# Fitting a nanobody to the helices of FliT

A glutamine sits among leucines and an isoleucine on a helical face of the bacterial flagellar protein FliT. Its side chain can both donate and accept hydrogen bonds, making it a polar landmark on partly greasy ground. A nanobody aimed at this face was mutated step by step, each variant built from and compared with the best design so far, called the parent sequence.

The FliT target: MIGLLASLLDTYATIDTITETLIDALEQNRFELVDDLVDQRADLIELAGVSLKSLGDVSPEPLPNEVSDALTHLISRDQRLRALIVSAVQANDNQLAQVRGSRARLGSYQVHNPDVPELVDRRG

The starting nanobody: QVQLQESGGGLVQSGGSLRLSCAASRNLSLALFMGWYRQAPGNQRELVASITSGGSTHYVDSVKGRFTISRDIAENTVYLQMNSLNPEDTAVYYCKGLFKDPRTLASYWGKGTQVTVSS

This is the structural model for those sequences.
Amino acid sequence: MIGLLASLLDTYATIDTITETLIDALEQNRFELVDDLVDQRADLIELAGVSLKSLGDVSPEPLPNEVSDALTHLISRDQRLRALIVSAVQANDNQLAQVRGSRARLGSYQVHNPDVPELVDRRG
Amino acid sequence: QVQLQESGGGLVQSGGSLRLSCAASRNLSLALFMGWYRQAPGNQRELVASITSGGSTHYVDSVKGRFTISRDIAENTVYLQMNSLNPEDTAVYYCKGLFKDPRTLASYWGKGTQVTVSS
Repeated sequence: MIGLLASLLDTYATIDTITETLIDALEQNRFELVDDLVDQRADLIELAGVSLKSLGDVSPEPLPNEVSDALTHLISRDQRLRALIVSAVQANDNQLAQVRGSRARLGSYQVHNPDVPELVDRRG
Repeated sequence: QVQLQESGGGLVQSGGSLRLSCAASRNLSLALFMGWYRQAPGNQRELVASITSGGSTHYVDSVKGRFTISRDIAENTVYLQMNSLNPEDTAVYYCKGLFKDPRTLASYWGKGTQVTVSS
């Protein structure tokens, strides 16, 4: 019982540390570690699920406050992480659109009608 | 950069035991997570057992009660004691470590060690 609880809470703390690192990286537009840390985080979330099930099997009572509090915190941070990933994808797409627009305007000055002659393609 | 070196694999009869070792080139006190993964031919690599910086251990159901992960911080080594082995345990076993850097985390994989359990 006590060992299972301590183990679960330690796993949640590990997940939280990875989540914090991901949030910090995304806020600074640093993406090189994102895939690896997301994969590691997913492994630990799966382990936490196994540990939570084991705890429930030996303790049929409602979850301890410590577990419930940690879960609530992890869910909130997960929501923040997801929002940052969406924002990063959106910002990357917008930046690509800005580059295309700038190139089209430069073509307009030189050839006067870039929309007509030089083609503009759409990419996502 | 961290190097992880597995050893202790080999051929063993069903019901037998093996002890795998994973030597790290960096202080294990900096490891947030150390884990043993395995990959059987044609399958994806799967987590088998893990130990966190706090010393908490986890196991998948298929090895629980038969495998024990442990670490020796002084020797910078993580172990996997595998008992009551059966042919389904046949796989390449990999060590993975997630280490703290000043402002980030980095993960590293060992090259793997073959475990073969004959029936």

The structures and effects described here are model-based predictions, and none was tested experimentally. Numbering is sequential along each chain, with no antibody scheme. Mutations always refer to the binder.

## The CDR loops across the helical face

The K96L+L105R+S107G variant was predicted to bind far worse. In the parent's CDR3, K96 hydrogen-bonded to that glutamine, target Q40, and S107 to target D36, while L105 lay against target T17, I18, T21 and L37. The variant could not be placed reliably. Removing hydrogen-bonding groups and pushing a charge into a largely nonpolar patch could each have hurt.

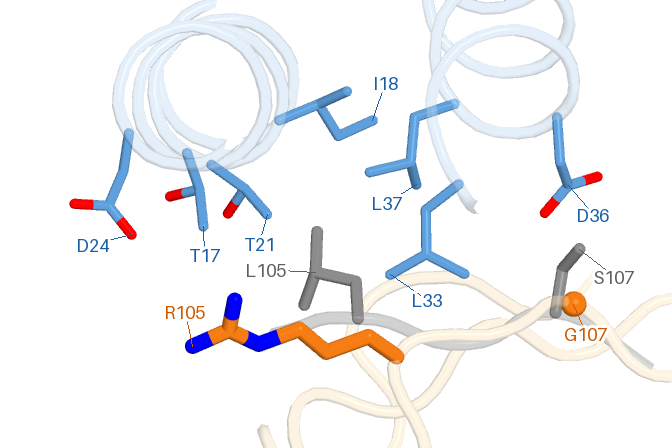
L105R and S107G overlaid on the parent's pose near target I18, T21, D36 and L37, with old side chains gray, new ones orange and target residues blue. Dashes in these pictures mark polar contacts in a single prediction; some don't hold up in repeat predictions, and the text doesn't count them.

The computed effect of S50L+T52S on binding was strongly unfavorable. In CDR2, S50 had only grazed target L47, and T52 had hydrogen-bonded to target D10. No dependable pose emerged. Since serine keeps threonine's hydroxyl, crowding by the new leucine seemed the likelier problem.

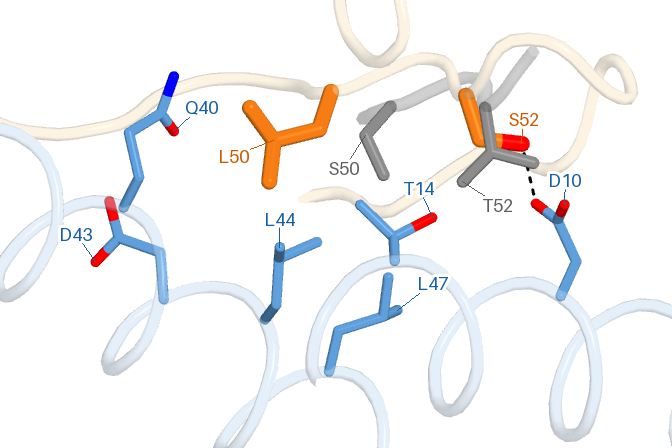
S50L and T52S with target D10, T14, L44 and L47.

With G54D+L105W, binding was expected to fall far below the parent's, and the binder's position became uncertain. G54 of CDR2 had sat at the edge of target D10, so an aspartate there may have been repelled. Tryptophan may also have been too large for the patch that L105 occupied.

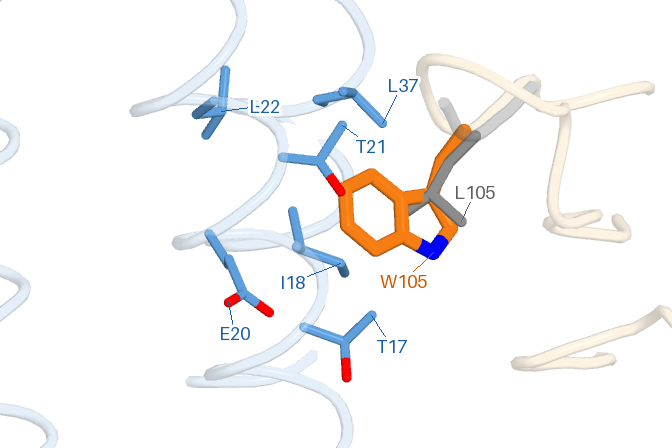
L105W superimposed on the parent's pose, among target T17, I18, T21 and L37.

After L32A+Y59M, the predicted affinity was lower. L32 of CDR1 had rested on target T14 and T17, whereas Y59 of CDR2 had no lasting contact. The variant's pose was unclear, but alanine would plausibly cover less of those threonines, whose methyl groups offer nonpolar surface.

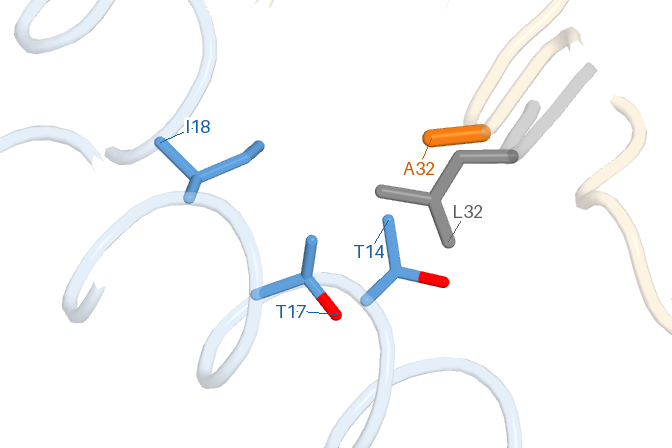
L32A beside target T14, T17 and I18.

The S50N+L98R variant was modelled as a far weaker binder, without a trustworthy pose. L98 of CDR3 had nestled against target I18 and Q40, where a long, charged arginine may have been hard to accommodate. Asparagine also added bulk at binder position 50, near target L47.

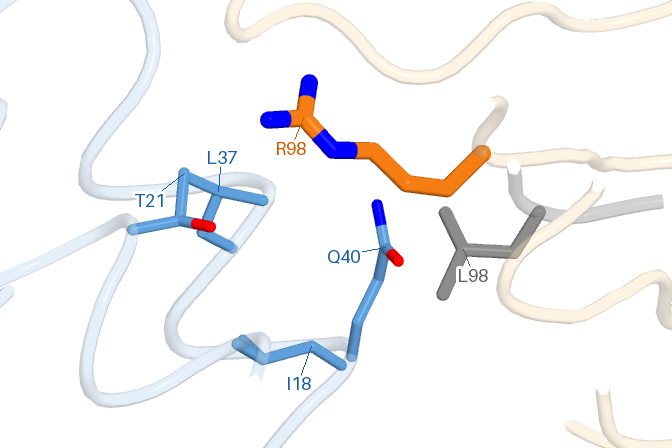
L98R with target I18, T21, L37 and Q40.

F33L+L98H had a strongly unfavorable predicted effect. F33 of CDR1 had covered target Q40 and L44, with L98 reaching Q40 too. The variant found no convincing placement. Shrinking one neighbor of the glutamine and turning the other into a rigid, polar ring may have spoiled the fit around it.

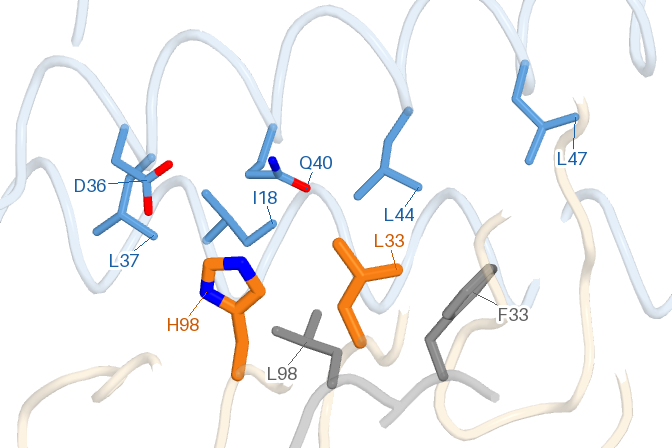
F33L and L98H around target I18, Q40 and L44.

With S50G+P102G, binding was expected to rise far above the parent's. Binder position 50 gave up its faint touch on target L47, and position 102 in CDR3 had no steady contact before or after. The contacts therefore did not explain the gain, though glycine may have let either loop settle differently. This variant became the parent sequence.

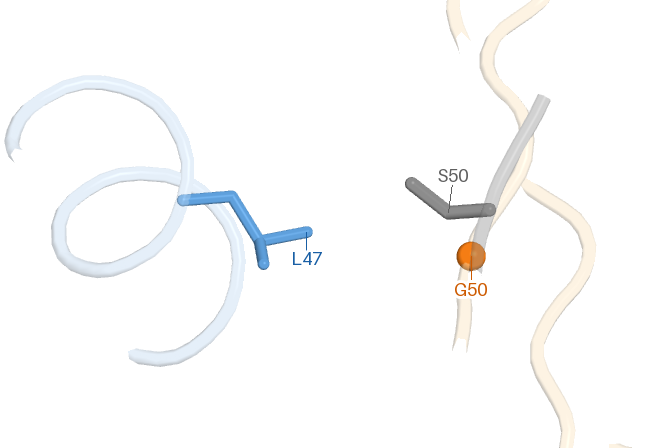
S50G next to target L47.

## CDR2 and the first helix, CDR1 and the glutamine

After F33D+S56Y, the predicted affinity was much lower. F33 had spanned target Q40, L44 and L47, but aspartate scarcely reached Q40. In CDR2, tyrosine lay along target A6, S7 and D10 without the hydrogen bond to D10 that S56 had made. Binder H58 also lost its bonds to target T11 and S51, and Y37 its packing on target D43. A small, charged side chain was probably a poor cover for leucines.

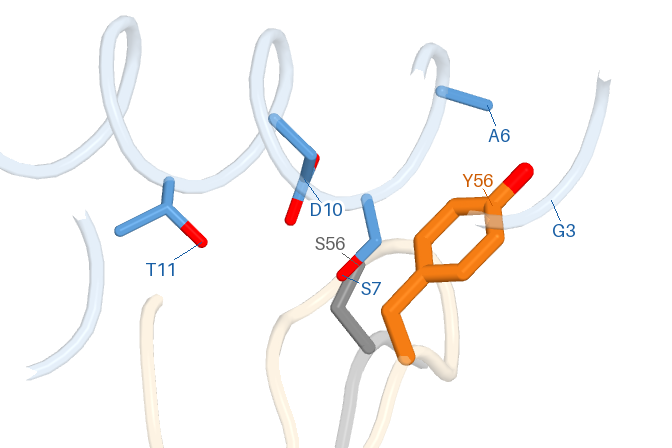
S56Y alongside target A6, S7 and D10.

The G54Y+H58T+L98H variant was predicted to bind far worse. The backbone of G54 had hydrogen-bonded to target D10, while H58 in CDR2 had bonded to target T11 and S51 and leaned on target L47. L98 had packed against target I18 and Q40. With all three changed and no reliable pose, the cause stayed open, although histidine at 98 had now featured in two large losses.

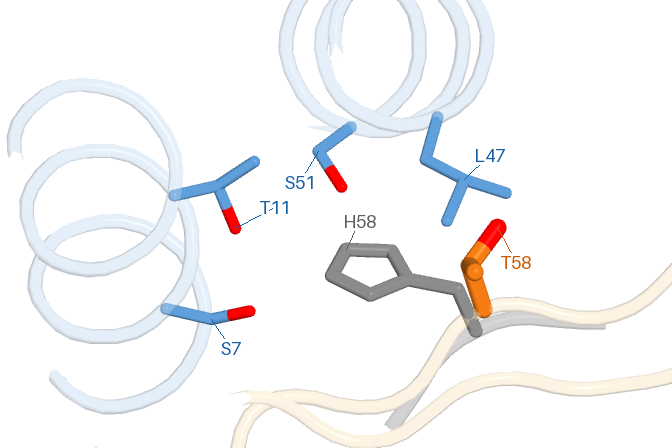
H58T laid over the parent's pose, with target S7, T11, L47 and S51.

The computed effect of T52L+H58F was roughly neutral. Leucine traded T52's hydrogen bond to target D10 for packing on D10, T11 and T14. Phenylalanine gave up H58's hydrogen bonds but lay against target T11 and L47. Elsewhere, binder Y37 and L98 stopped packing on target D43 and Q40, respectively. New nonpolar contact apparently just offset the losses, and the parent was kept.

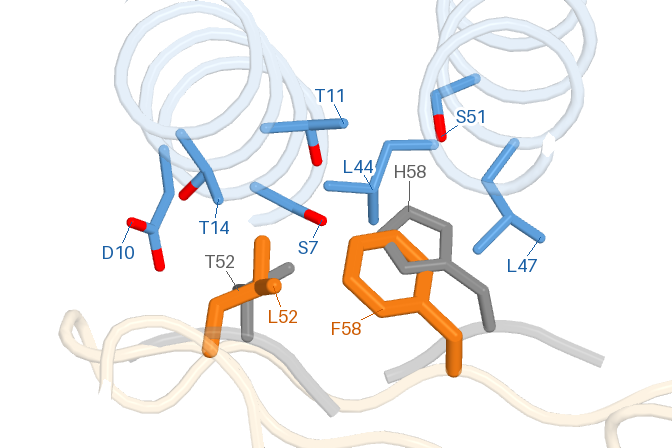
T52L and H58F facing target D10, T11, T14 and L47.

With F33W+S56G+L98S, binding was expected to improve on the parent's. Tryptophan kept phenylalanine's packing on target Q40 and L44, reached T14 instead of L47, and hydrogen-bonded to Q40, as its ring NH allows. Serine at 98 replaced packing on target I18 and Q40 with its own bond to Q40, while binder K96 let go of that glutamine. G56 bonded to target D10 through its backbone. Binder L32 now reached target I18, and T52 packed on target T11 and T14.

The smaller residue at 98 may have made room for the larger ring at 33, though no mutation was tested alone. All three were carried forward.

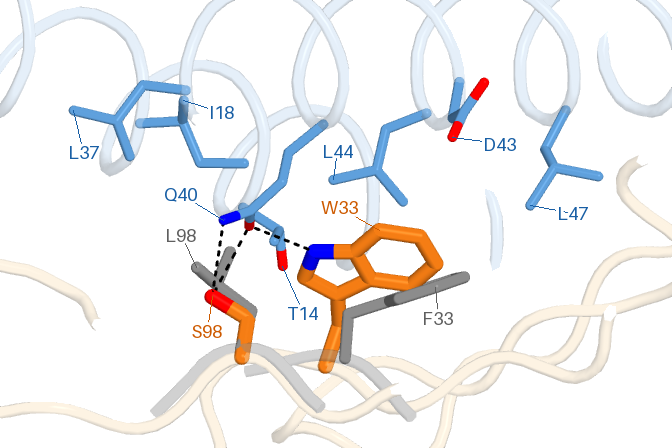
F33W and L98S around target T14, I18, Q40 and L44.

After G56S+T57I+S98N, the predicted affinity was much lower. Serine at 56 still bonded to target D10 and added packing on S7 and D10, while isoleucine at 57 in CDR2 only brushed target S7, as threonine had. Asparagine at 98 touched target Q40 without serine's hydrogen bond. K96 regained its bond to Q40, but W33 lost its own, along with its contact with target T14, and framework Y37 lost a bond to target D43. The larger asparagine may have disturbed the arrangement around the glutamine.

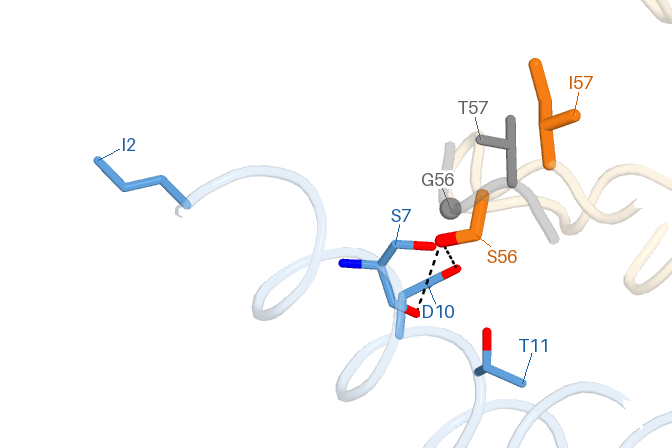
G56S and T57I near target S7, D10 and T11.

The T52I+S53R+G54N variant was modelled as binding far more weakly, and its pose was unresolved. This stretch of CDR2 had surrounded target D10, with T52 and the G54 backbone hydrogen-bonding to it and S53 just in reach. Three larger side chains may have distorted the turn, outweighing any attraction between arginine and the aspartate.

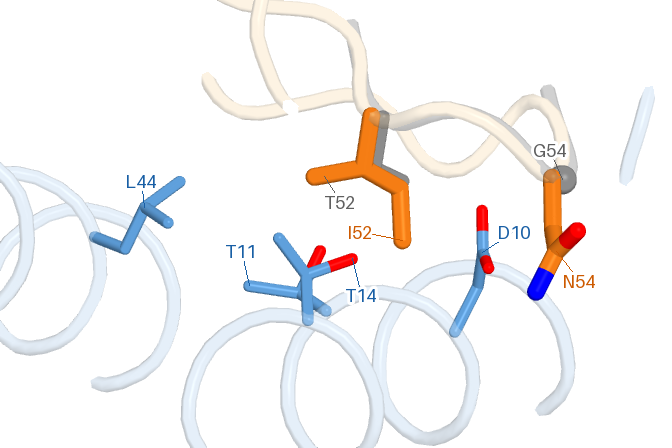
T52I and G54N mapped onto the parent's pose, by target D10, T11 and T14.

G50S+H58S had a favorable predicted effect. Serine at 58 kept histidine's hydrogen bond to target T11 and its packing on target L47, but dropped the contacts with S7 and S51. The restored S50 only skimmed target L44 and L47. Binder T52 lost its packing on T11, and G54 its bond to target D10. These contacts offered no clear reason for the gain, but glycine at 50 was evidently not essential. This became the new parent.

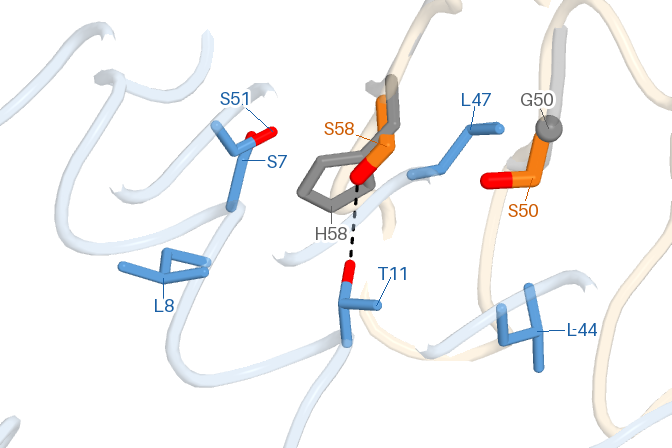
G50S and H58S with target T11, L44, L47 and S51.

## Position 52 and the flanks of CDR3

With T52H+S107Y, binding was expected to drop far below the parent's. T52 had by now only light contact with target D10, T11 and T14, while S107 hydrogen-bonded to target D36. No credible pose was found. Either ring may have been too bulky, and tyrosine would carry its hydroxyl well beyond where serine's met the aspartate.

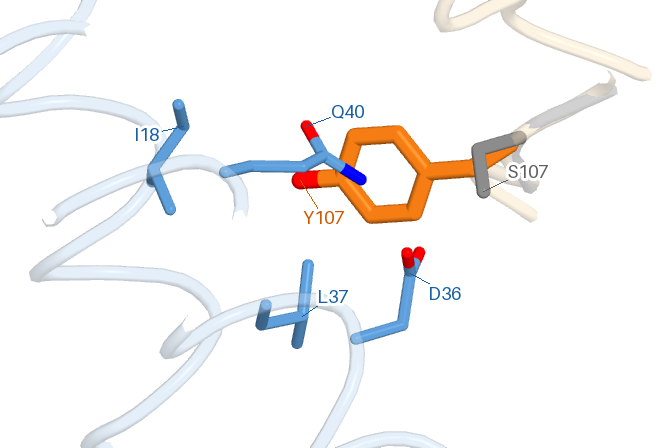
S107Y overlaid on the parent's pose, near target D36, L37 and Q40.

After T52S+T104Y, the predicted affinity was about the same. Serine at 52 hydrogen-bonded to target T14. In CDR3, T104 had touched only target L33, whereas tyrosine also spread over T21, D24, A25 and R30 and bonded to D24. The backbones of binder G54 and G55 gained bonds to target D10, and S107 one to target Q40. The extra contacts brought no clear benefit, for reasons the structure did not reveal, so the parent stayed.

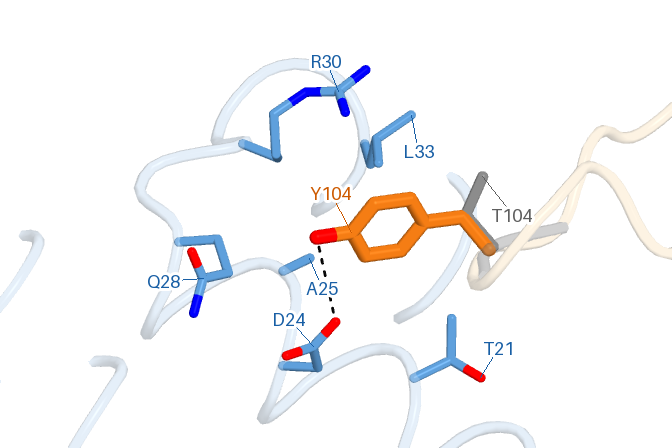
T104Y against target T21, D24, A25, R30 and L33.

## What FliT wants from a binder

The best design came from the G50S+H58S step. It differed from the start by F33W, S56G, H58S, L98S and P102G, and was predicted to bind far better, with a confidently modelled interface.

Its sequence: QVQLQESGGGLVQSGGSLRLSCAASRNLSLALWMGWYRQAPGNQRELVASITSGGGTSYVDSVKGRFTISRDIAENTVYLQMNSLNPEDTAVYYCKGSFKDGRTLASYWGKGTQVTVSS

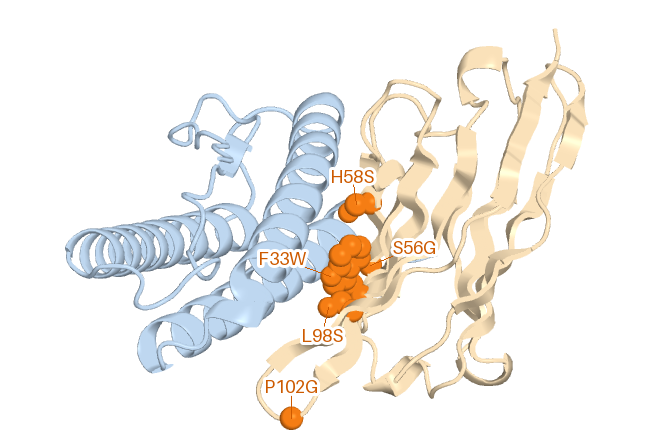
The final complex, with FliT pale blue, the nanobody pale orange and side chains that differ from the start as orange spheres.

At the center, the predictions favored a large aromatic at binder position 33 paired with a small hydroxyl at 98, both hydrogen-bonding to target Q40 while the ring covered T14 and L44. Binder leucines 32 and 105 suited the nonpolar strip around target I18. Along the first helix, small CDR2 residues did well, with G56 bonding to target D10, the T57 backbone to S7, and S58 to T11.

Polar partners lined the edges. Binder K96 and R103 formed salt bridges with target D36 and D24, respectively, and S107 also bonded to D36. From the framework, Y37 bonded to target D43 and K64 to target S54, while binder L47 packed on target D43 and L47.

The predictions disfavored variants with anything larger than serine at binder position 50, a replacement for glycine at 54, aspartate or leucine at 33, arginine, histidine or asparagine at 98, or arginine or tryptophan at 105. Those mutations always came with others, so each warning is tentative. Overall, the models favored a close fit around target Q40 over simply adding contacts.